# Side-chain requirements of a helical minibinder for a Steinernema cyclic nucleotide-binding domain-containing protein

The starting design is a 66-residue minibinder that lays two helices against a cyclic nucleotide-binding domain-containing protein from Steinernema.

Target sequence: MDHLVARVRRVGKLKNLSDALLLRILDNSDFVPDRVANGVVLFEQGDPTTFWYLLLSGEVELYAPAPNHRVDYRLQVIGAGSLFGELHVPRHTCSARVSRPAEFVRISQQHFISVYNKHADHLQPFITVMEDLTSEIASATRAKQ

Starting design: MSRRKLSPEQLEAILITQFDSLRFYFIIYAINKEEGGDDGESEELLEEIREMIEQVAELIKLLKEQ

Folding the sequences together gives this model.
């Protein structure tokens, strides 16, 4: 666990957090300690959302069918330090595959929901903002249909 | 360099990824408050959260312009 904390700390946005806080965040996560090879698919469009992924090294490509649905279309390339996993929706809107051998931590949706509910009193300042942003995102994506 | 326009689908994917990060930071803030983190650490987290909200709001605006 301590070497995992050191690796997470090196990848960016989480590097300023205390070790105790990082350990608590990581205690109930799945660490994938080996190199996940190029081409391995992490999830496919339509799959249930189950995990957030924190990328520690390598590269992950998010992709979907082209607008005419003939070939895969690259949406985004995720580098180390980035989170992804679409936990605000029940099913993935895109697919994800390893595009350079990677290591990551998976943070389960169920654990995240449990932590969210446990600390709800401290989240009150953010509930309205979260609801507003969720609604605005849904509106912006629906307008494209 | 800056003239490569992102497609609506690419903008949406970036927006969703940034929104995932923002939601994660709400949890980090809550854990820090529950565990008695000092007010300085809490203020730094709040400032990061404000910046992330602005980034998400800007991405929503860009997506609506498509």
């Amino acid at each position: 666990m301590d070497h995992l904390v050191a690796r997470v700390r090196r990848v960016g946005k989480l590097k300023n957090l205390s070790d105790a806080l990082l350990l608590r965040i990581l205690d109930n996560s799945d660490f994938v300690p080996d190199r996940v090879a190029n081409g391995v698919v992490l999830f496919e469009q339509g799959d249930p959302t189950t995990f957030w992924y924190l990328l520690l090294s390598g590269e992950v490509e998010l992709y979907a069918p082209a607008p005419n649905h003939r070939v895969d279309y690259r949406l985004q390339v995720i580098g180390a330090g980035s989170l992804f996993g679409e936990l605000h929706v029940p099913r993935h809107t895109c697919s994800a595959r390893v595009s350079r051998p990677a290591e990551f931590v998976r943070i389960s949706q169920q654990h995240f929901i449990s932590v969210y509910n446990k600390h709800a009193d401290h989240l009150q300042p953010f509930i309205t903002v979260m609801e507003d942003l969720t609604s605005e995102i849904a509106s912006a994506t629906r307008a494209k249909q | 360099m800056s003239r490569r326009k992102l497609s609506p689908e690419q903008l949406e994917a970036i927006l969703i990824t940034q929104f995932d990060s923002l939601r994660f930071y709400f949890i980090i803030y809550a854990i820090n408050k529950e565990e008695g983190g000092d007010d300085g650490e809490s203020e730094e987290l709040l400032e990061e959260i404000r910046e992330m909200i602005e980034q998400v709001a800007e991405l929503i605006k860009l997506l609506k312009e498509q």

The binder's first helix supplies most of the interface. It begins beside the target strand carrying Tyr73 to Gln76, passes target Trp52 and the Gly85 to His88 loop, and ends among target helices near Leu21 and His119. The second helix follows the target from Phe126 to Ala140.

All structures here, and all judgments of whether binding rises, falls or holds, are computed rather than measured. Each mutant is built on the current lead and compared with it.

## Contacts along the first helix

The Y25W change seems to do nothing to predicted binding. Binder Tyr25 rests against target Lys13 and Leu14 and hydrogen-bonds to the backbone of the former. Tryptophan gives up that bond but reaches target Leu17, possibly an even trade. The starting design remains the lead.

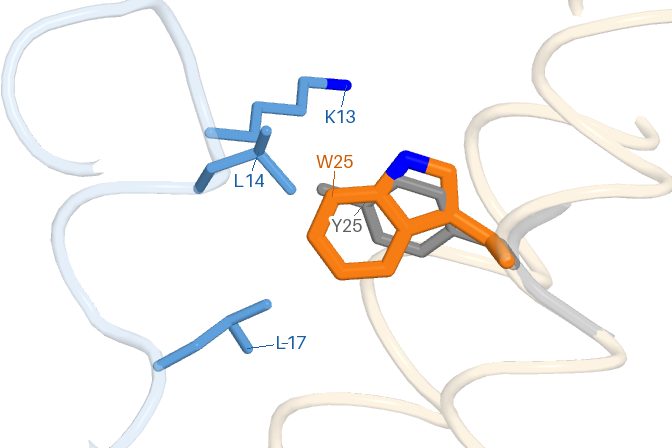
Y25W beside target Lys13, Leu14 and Leu17, with the old side chain in gray, the new one in orange and target residues in blue. Here and below, any dashes link polar atoms that lie close in one sampled model; a bond that most other predictions lack is treated as absent in the text.

With D20N, the mutant likely ranks alongside the current lead in predicted binding. Binder Asp20 hydrogen-bonds to target Trp52 and the backbone of Gly85, Glu86 and Leu87, whereas asparagine keeps only the bond to target Gly85. The carboxylate's network may do little more than repay the cost of removing a charge from water.

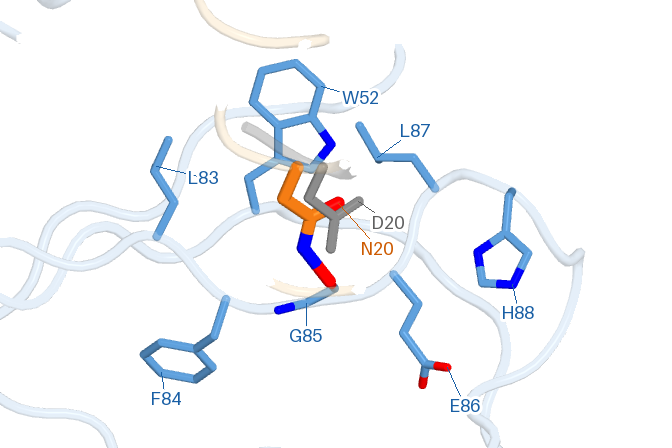
D20N with target Trp52 and the segment from Leu83 to His88.

When Q18W is modeled, the complex is destabilized. Binder Gln18 only grazes target Lys13, and the larger tryptophan finds no stable partner. Binder Glu12 and Phe19 also lose contact with target Thr141 and His88, respectively, so the cost may be indirect.

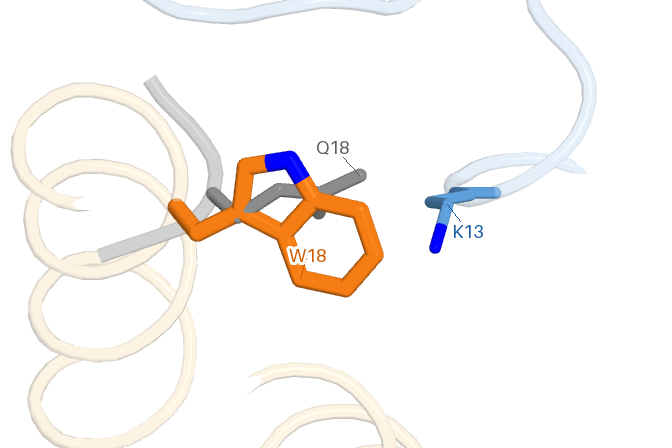
Q18W near target Lys13.

The predicted effect of E12D on binding is a reduction. Binder Glu12 lies against target Thr141, while aspartate makes no lasting contact. Since the charge is unchanged, the shorter reach is the likely cause.

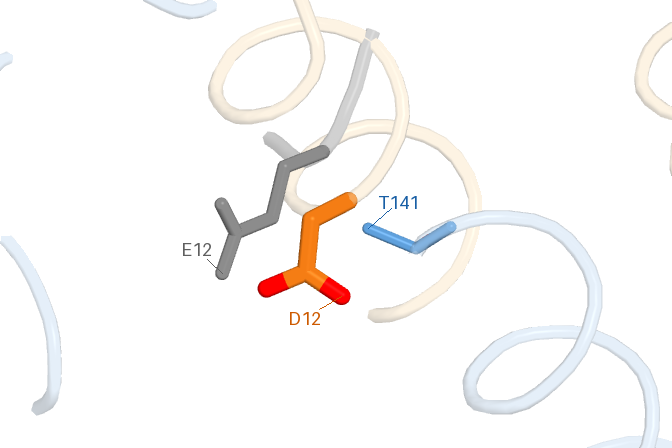
E12D near target Thr141.

Carrying E35A, the binder is expected to bind the target as before. At the end of the first helix, binder Glu35 forms a salt bridge with target Arg24. Alanine still touches that arginine without pairing with its charge, suggesting that the bridge adds little, as is common for ion pairs exposed to water.

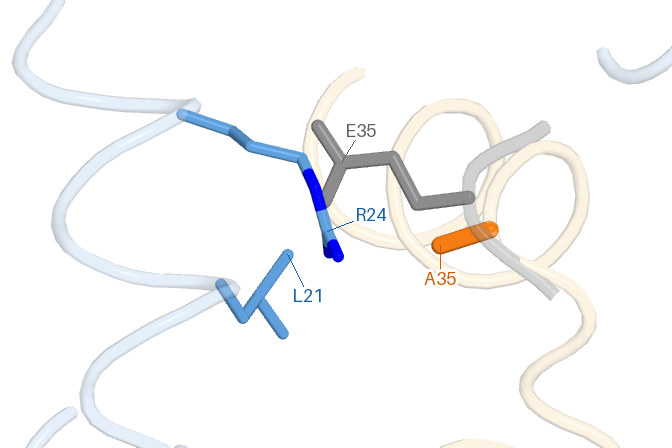
E35A with target Leu21 and Arg24.

The I31N change seems to hurt predicted binding. Binder Ile31 fits against target Leu21 and Val115, which asparagine scarcely reaches. A small polar amide is probably a poor replacement for a branched hydrocarbon between these nonpolar side chains.

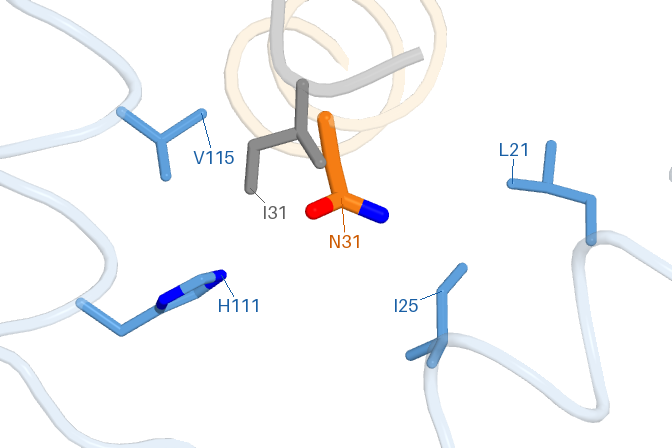
I31N with target Leu21, Ile25, His111 and Val115, the old binder superimposed on the new pose.

## The target's helical face and the strand around Leu75

With F26L+A30R+L46M, predicted binding falls far below that of the current lead. Binder Phe26 and Leu46 converge from different helices on target Phe126, the former also meeting target Met130, while binder Ala30 sits against target His119 and Leu123. The mutant cannot be placed reliably on the target, so its contacts are unknown. Crowding by arginine or lost aromatic packing is plausible, but neither is isolated.

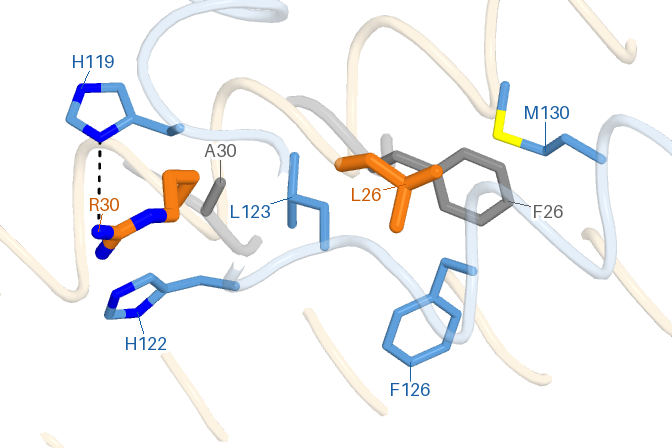
A30R and F26L with target His119, His122, Leu123, Phe126 and Met130.

When Q10D+V56W+I60Y is modeled, the complex is strongly destabilized. Binder Gln10 lies across target Tyr73 and Leu75 and hydrogen-bonds to the backbone of target Arg74. On the second helix, binder Val56 meets target Leu133, and binder Ile60 meets target Glu136 and Ile137. Again no trustworthy arrangement emerges. The aromatic rings may be too bulky for this seam between helices, although the shortened side chain at position 10 could also contribute.

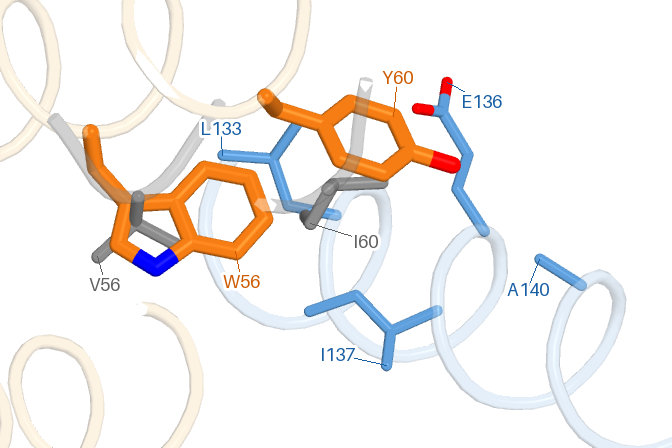
I60Y and V56W with target Leu133, Glu136, Ile137 and Ala140.

The computed effect of Q10E+I16Q+D20V on binding is neutral. Binder Glu10 keeps the packing against target Tyr73 and Leu75 but drops the backbone bond. Binder Gln16 retains isoleucine's contact with target Glu86, though not with target His88. Binder Val20 touches target Trp52 with none of aspartate's hydrogen bonds. Compensation among the substitutions is possible, but as with D20N, the polar network appears dispensable.

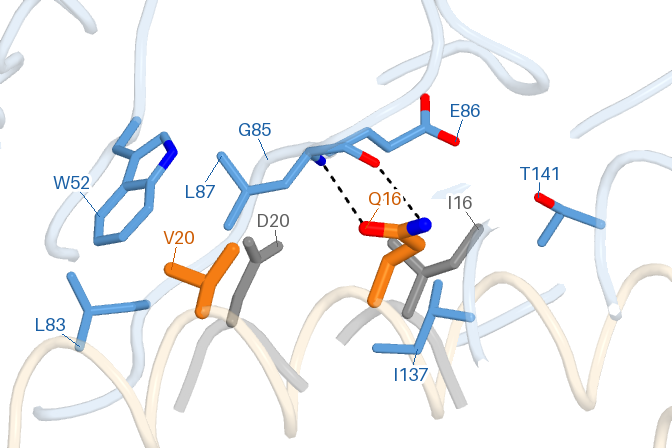
D20V and I16Q with target Trp52, Leu83, Gly85, Glu86 and Leu87.

Carrying Q10Y, the binder is predicted to bind less readily. Tyrosine touches target Leu75 but loses glutamine's contact with target Tyr73 and its bond to the Arg74 backbone. The preceding mutant tolerates loss of that bond, so a slender side chain's fit along the strand may matter more. The starting design is still the lead.

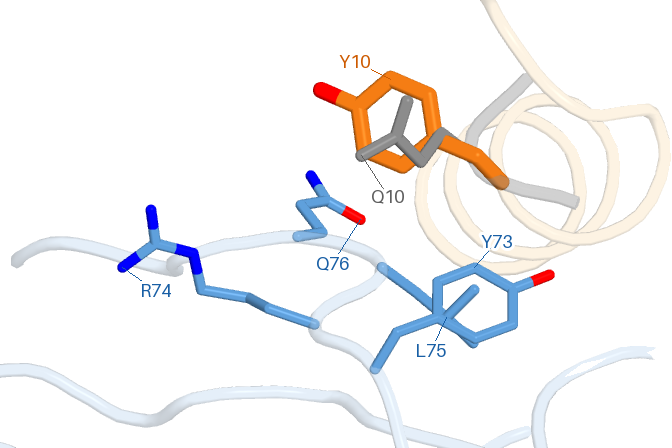
Q10Y along target Tyr73, Arg74, Leu75 and Gln76.

## The target's N-terminal region and the central interface

The I28A change seems to help predicted binding, and this mutant becomes the current lead. Binder Ile28 contacts target Leu17 and Ile25, of which alanine keeps only the first. Binder Phe24, a helical turn away, now reaches target Leu17 and Leu22, and binder Thr17 settles against target Gln76. Although some contacts disappear elsewhere, removing bulk may let the helix seat more comfortably.

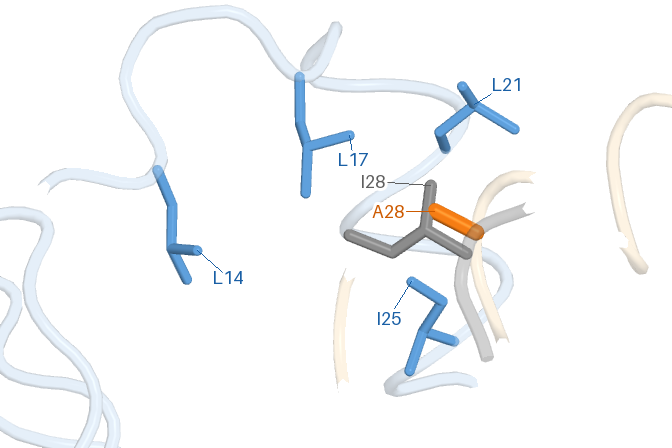
I28A among target Leu14, Leu17, Leu21 and Ile25.

With F19S, the mutant is predicted to rank far below the current lead as a binder. Binder Phe19 spans target His88, Leu133, Thr134 and Ile137, and serine holds none of them. A small hydroxyl-bearing side chain presumably leaves this largely nonpolar patch uncovered.

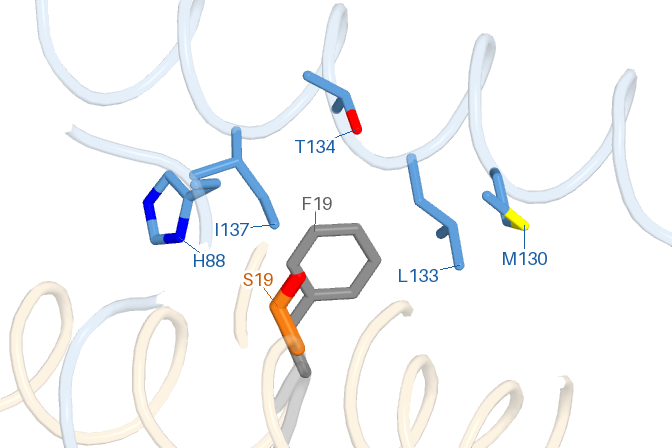
F19S with target His88, Met130, Leu133, Thr134 and Ile137.

When I14L is modeled, the complex is destabilized. In the current lead, binder Ile14 touches target Val8 and Gln76, whereas leucine only brushes the latter. These isomers have the same volume, so the position of the branch probably determines the fit.

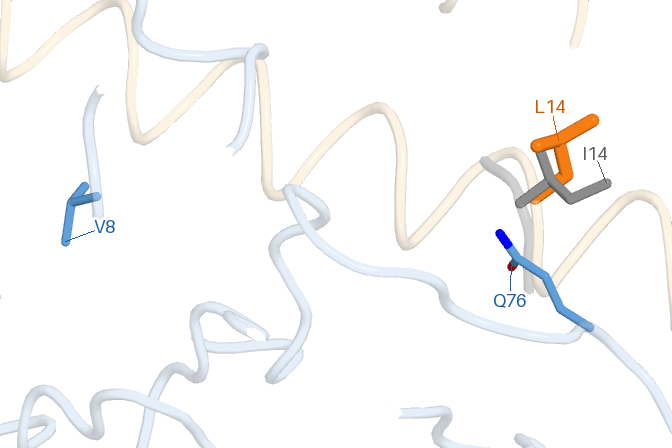
I14L with target Val8 and Gln76.

The predicted effect of E48R on binding is a large reduction. Binder Glu48, on the second helix, hydrogen-bonds to target Asn16, while arginine finds no steady partner. Its positive charge may be unwelcome near target Lys13. Contacts with target Trp52 and Leu22 also lapse, but they do so in both preceding mutants, and the contacts alone do not explain so large a loss.

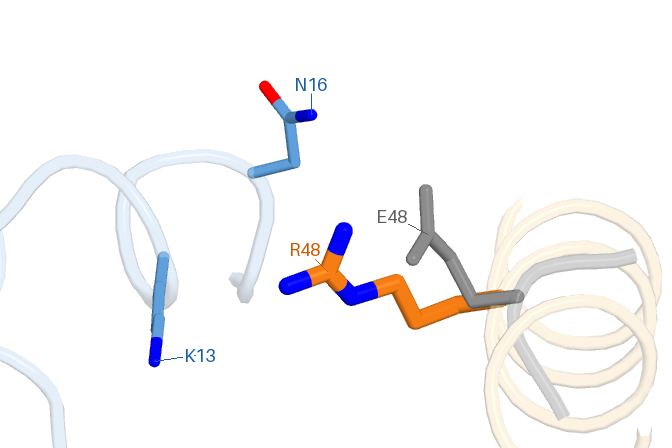
E48R near target Lys13 and Asn16.

Carrying F26N+I27L+E48I, the binder is expected to bind more readily, and all three substitutions join I28A in the current lead. Binder Asn26 keeps phenylalanine's contact with target Phe126 and exchanges target Met130 for Tyr116. Where binder Ile27 touches target Ile25 and Phe112, leucine reaches target Phe112, Val115, Tyr116 and His119. Binder Ile48 leaves target Asn16 for Lys13, so the former hydrogen bond is not essential in this setting. No single substitution can be given the credit.

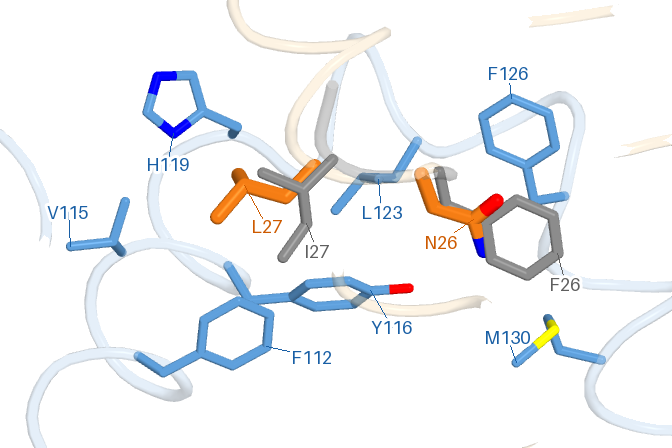
I27L and F26N with target Phe112, Val115, Tyr116, His119, Phe126 and Met130.

## The surface around target Tyr116 and Met130

The N26A change seems to hurt predicted binding severely. Binder Asn26 lies against target Tyr116 and Phe126, and alanine makes only glancing contact with them. Binder Asp20 regains its hydrogen bond to target Trp52, without rescuing the complex. Position 26 apparently needs more volume than a methyl group provides.

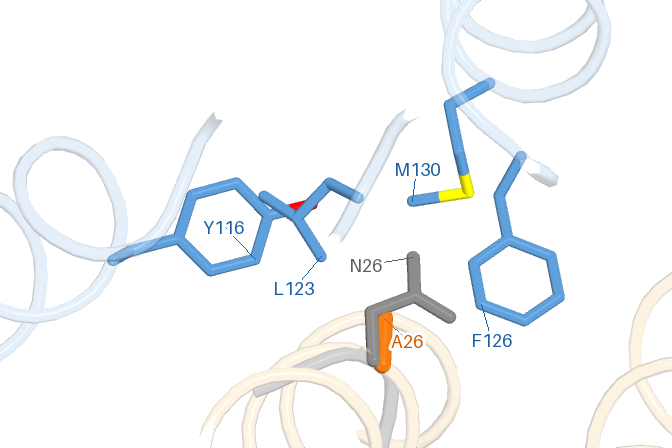
N26A with target Tyr116, Leu123, Phe126 and Met130.

With E9W+L22W+I31L, the mutant likely ranks far below the current lead in computed binding. Binder Trp9 covers target Tyr73 and Leu75, which glutamate hardly reaches, and binder Trp22 adds target Phe126 and Ile127 to leucine's contact with target Met130. Binder Leu31 keeps target Arg24 and Ile25 but trades target Leu21 and His119 for Val115. Meanwhile, binder Glu12, Ala28 and Ala30 lose contacts. The added bulk may shift the helix, although the responsible substitution cannot be identified.

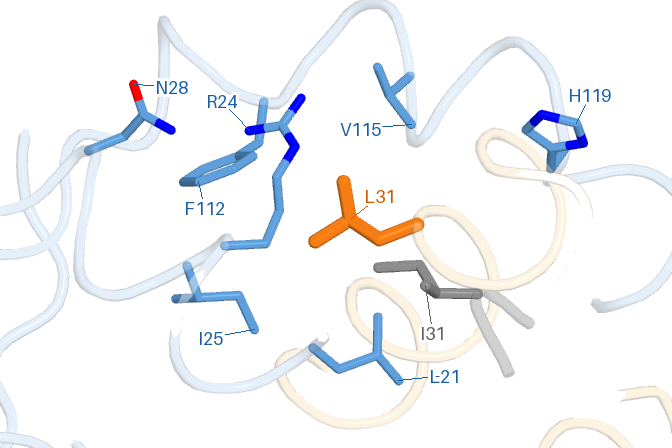
I31L with target Leu21, Arg24, Ile25, Val115 and His119.

When R23Y is modeled, the complex is stabilized, and the substitution is carried into the current lead. Binder Arg23 lies among target Leu87, Phe112, Tyr116 and Met130. Tyrosine retains these partners and adds target His88, which also gains a hydrogen bond with binder Asp20. A neutral aromatic ring probably suits this mostly hydrophobic pocket better than a charged guanidinium group.

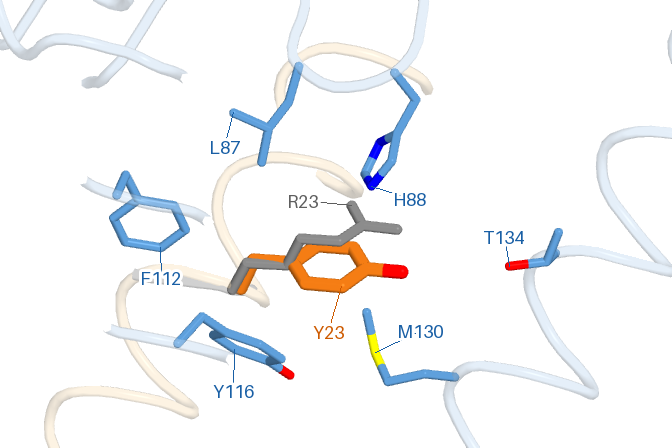
R23Y among target Leu87, His88, Phe112, Tyr116 and Met130.

The predicted effect of A13S+F19M+D39P on binding is a reduction, so the mutant is set aside. Binder Ser13 keeps alanine's contact with target Leu75 and adds hydrogen bonds to target Gln76, but binder Ile14 and Thr17 stop packing against that glutamine. Binder Met19 retains target Met130, Leu133 and Ile137 while losing Thr134. Neither aspartate nor proline at binder position 39 steadily contacts the target. A cost from losing the ring would agree with F19S, but serine, or proline's effect on the second helix, could also be responsible.

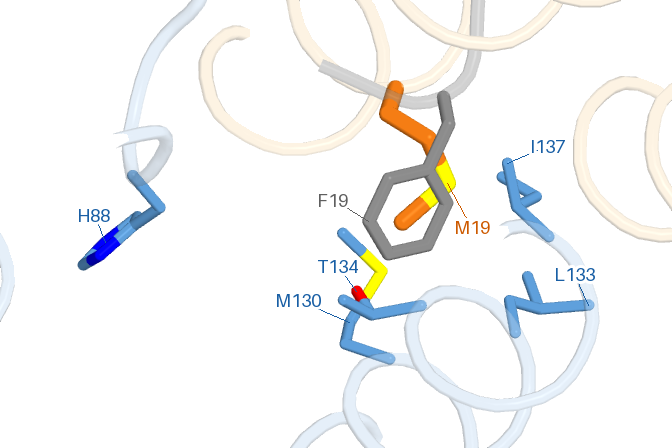
F19M with target His88, Met130, Leu133, Thr134 and Ile137.

## The interface as a whole

The best design carries R23Y+F26N+I27L+I28A+E48I. Its interface is modeled with confidence, and it is predicted to bind far better than the starting design.

Final design: MSRRKLSPEQLEAILITQFDSLYFYNLAYAINKEEGGDDGESEELLEIIREMIEQVAELIKLLKEQ

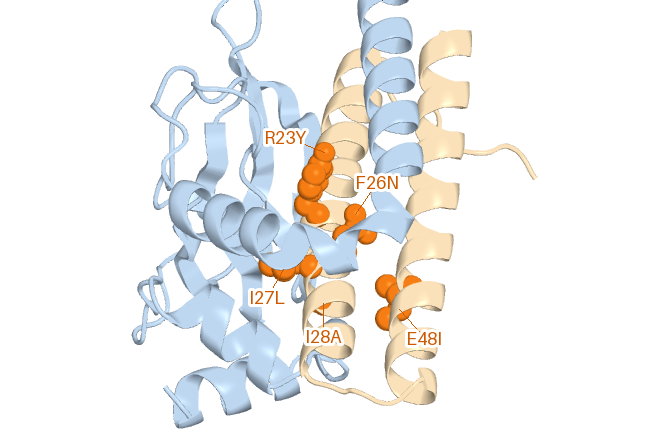
The final complex, with the target in pale blue, the binder in pale orange and side chains that differ from the start as orange spheres.

The predictions favor a first helix with an aromatic center. Binder Phe19 covers target Met130, Leu133, Thr134 and Ile137, and binder Tyr23 occupies the pocket between target Leu87 and Tyr116. Binder Phe24, never varied, lies among target Leu17, Leu21, Ile25, Trp52 and Leu83. Further along the binder, size matters in both directions: alanine is preferred to isoleucine at 28, yet strongly disfavored relative to asparagine at 26. The gain from binder Asn26, Leu27 and Ile48 is established only as a set, and Ile48 has no steady target contact in the final model.

Around this center, the predictions favor keeping the binder's isoleucines at 14 and 31, glutamate's reach at 12, and a slender side chain such as glutamine at 10. The hydrogen bonds of binder Asp20 and the salt bridge of binder Glu35 appear more negotiable. The choices to avoid are small polar residues at 19 and 31, arginine at 48, tyrosine at 10 and tryptophan at 18. Combinations that add bulk at 9 and 22, at 30, or at 56 and 60 also fare poorly, suggesting that this target rewards side chains matched to the available space.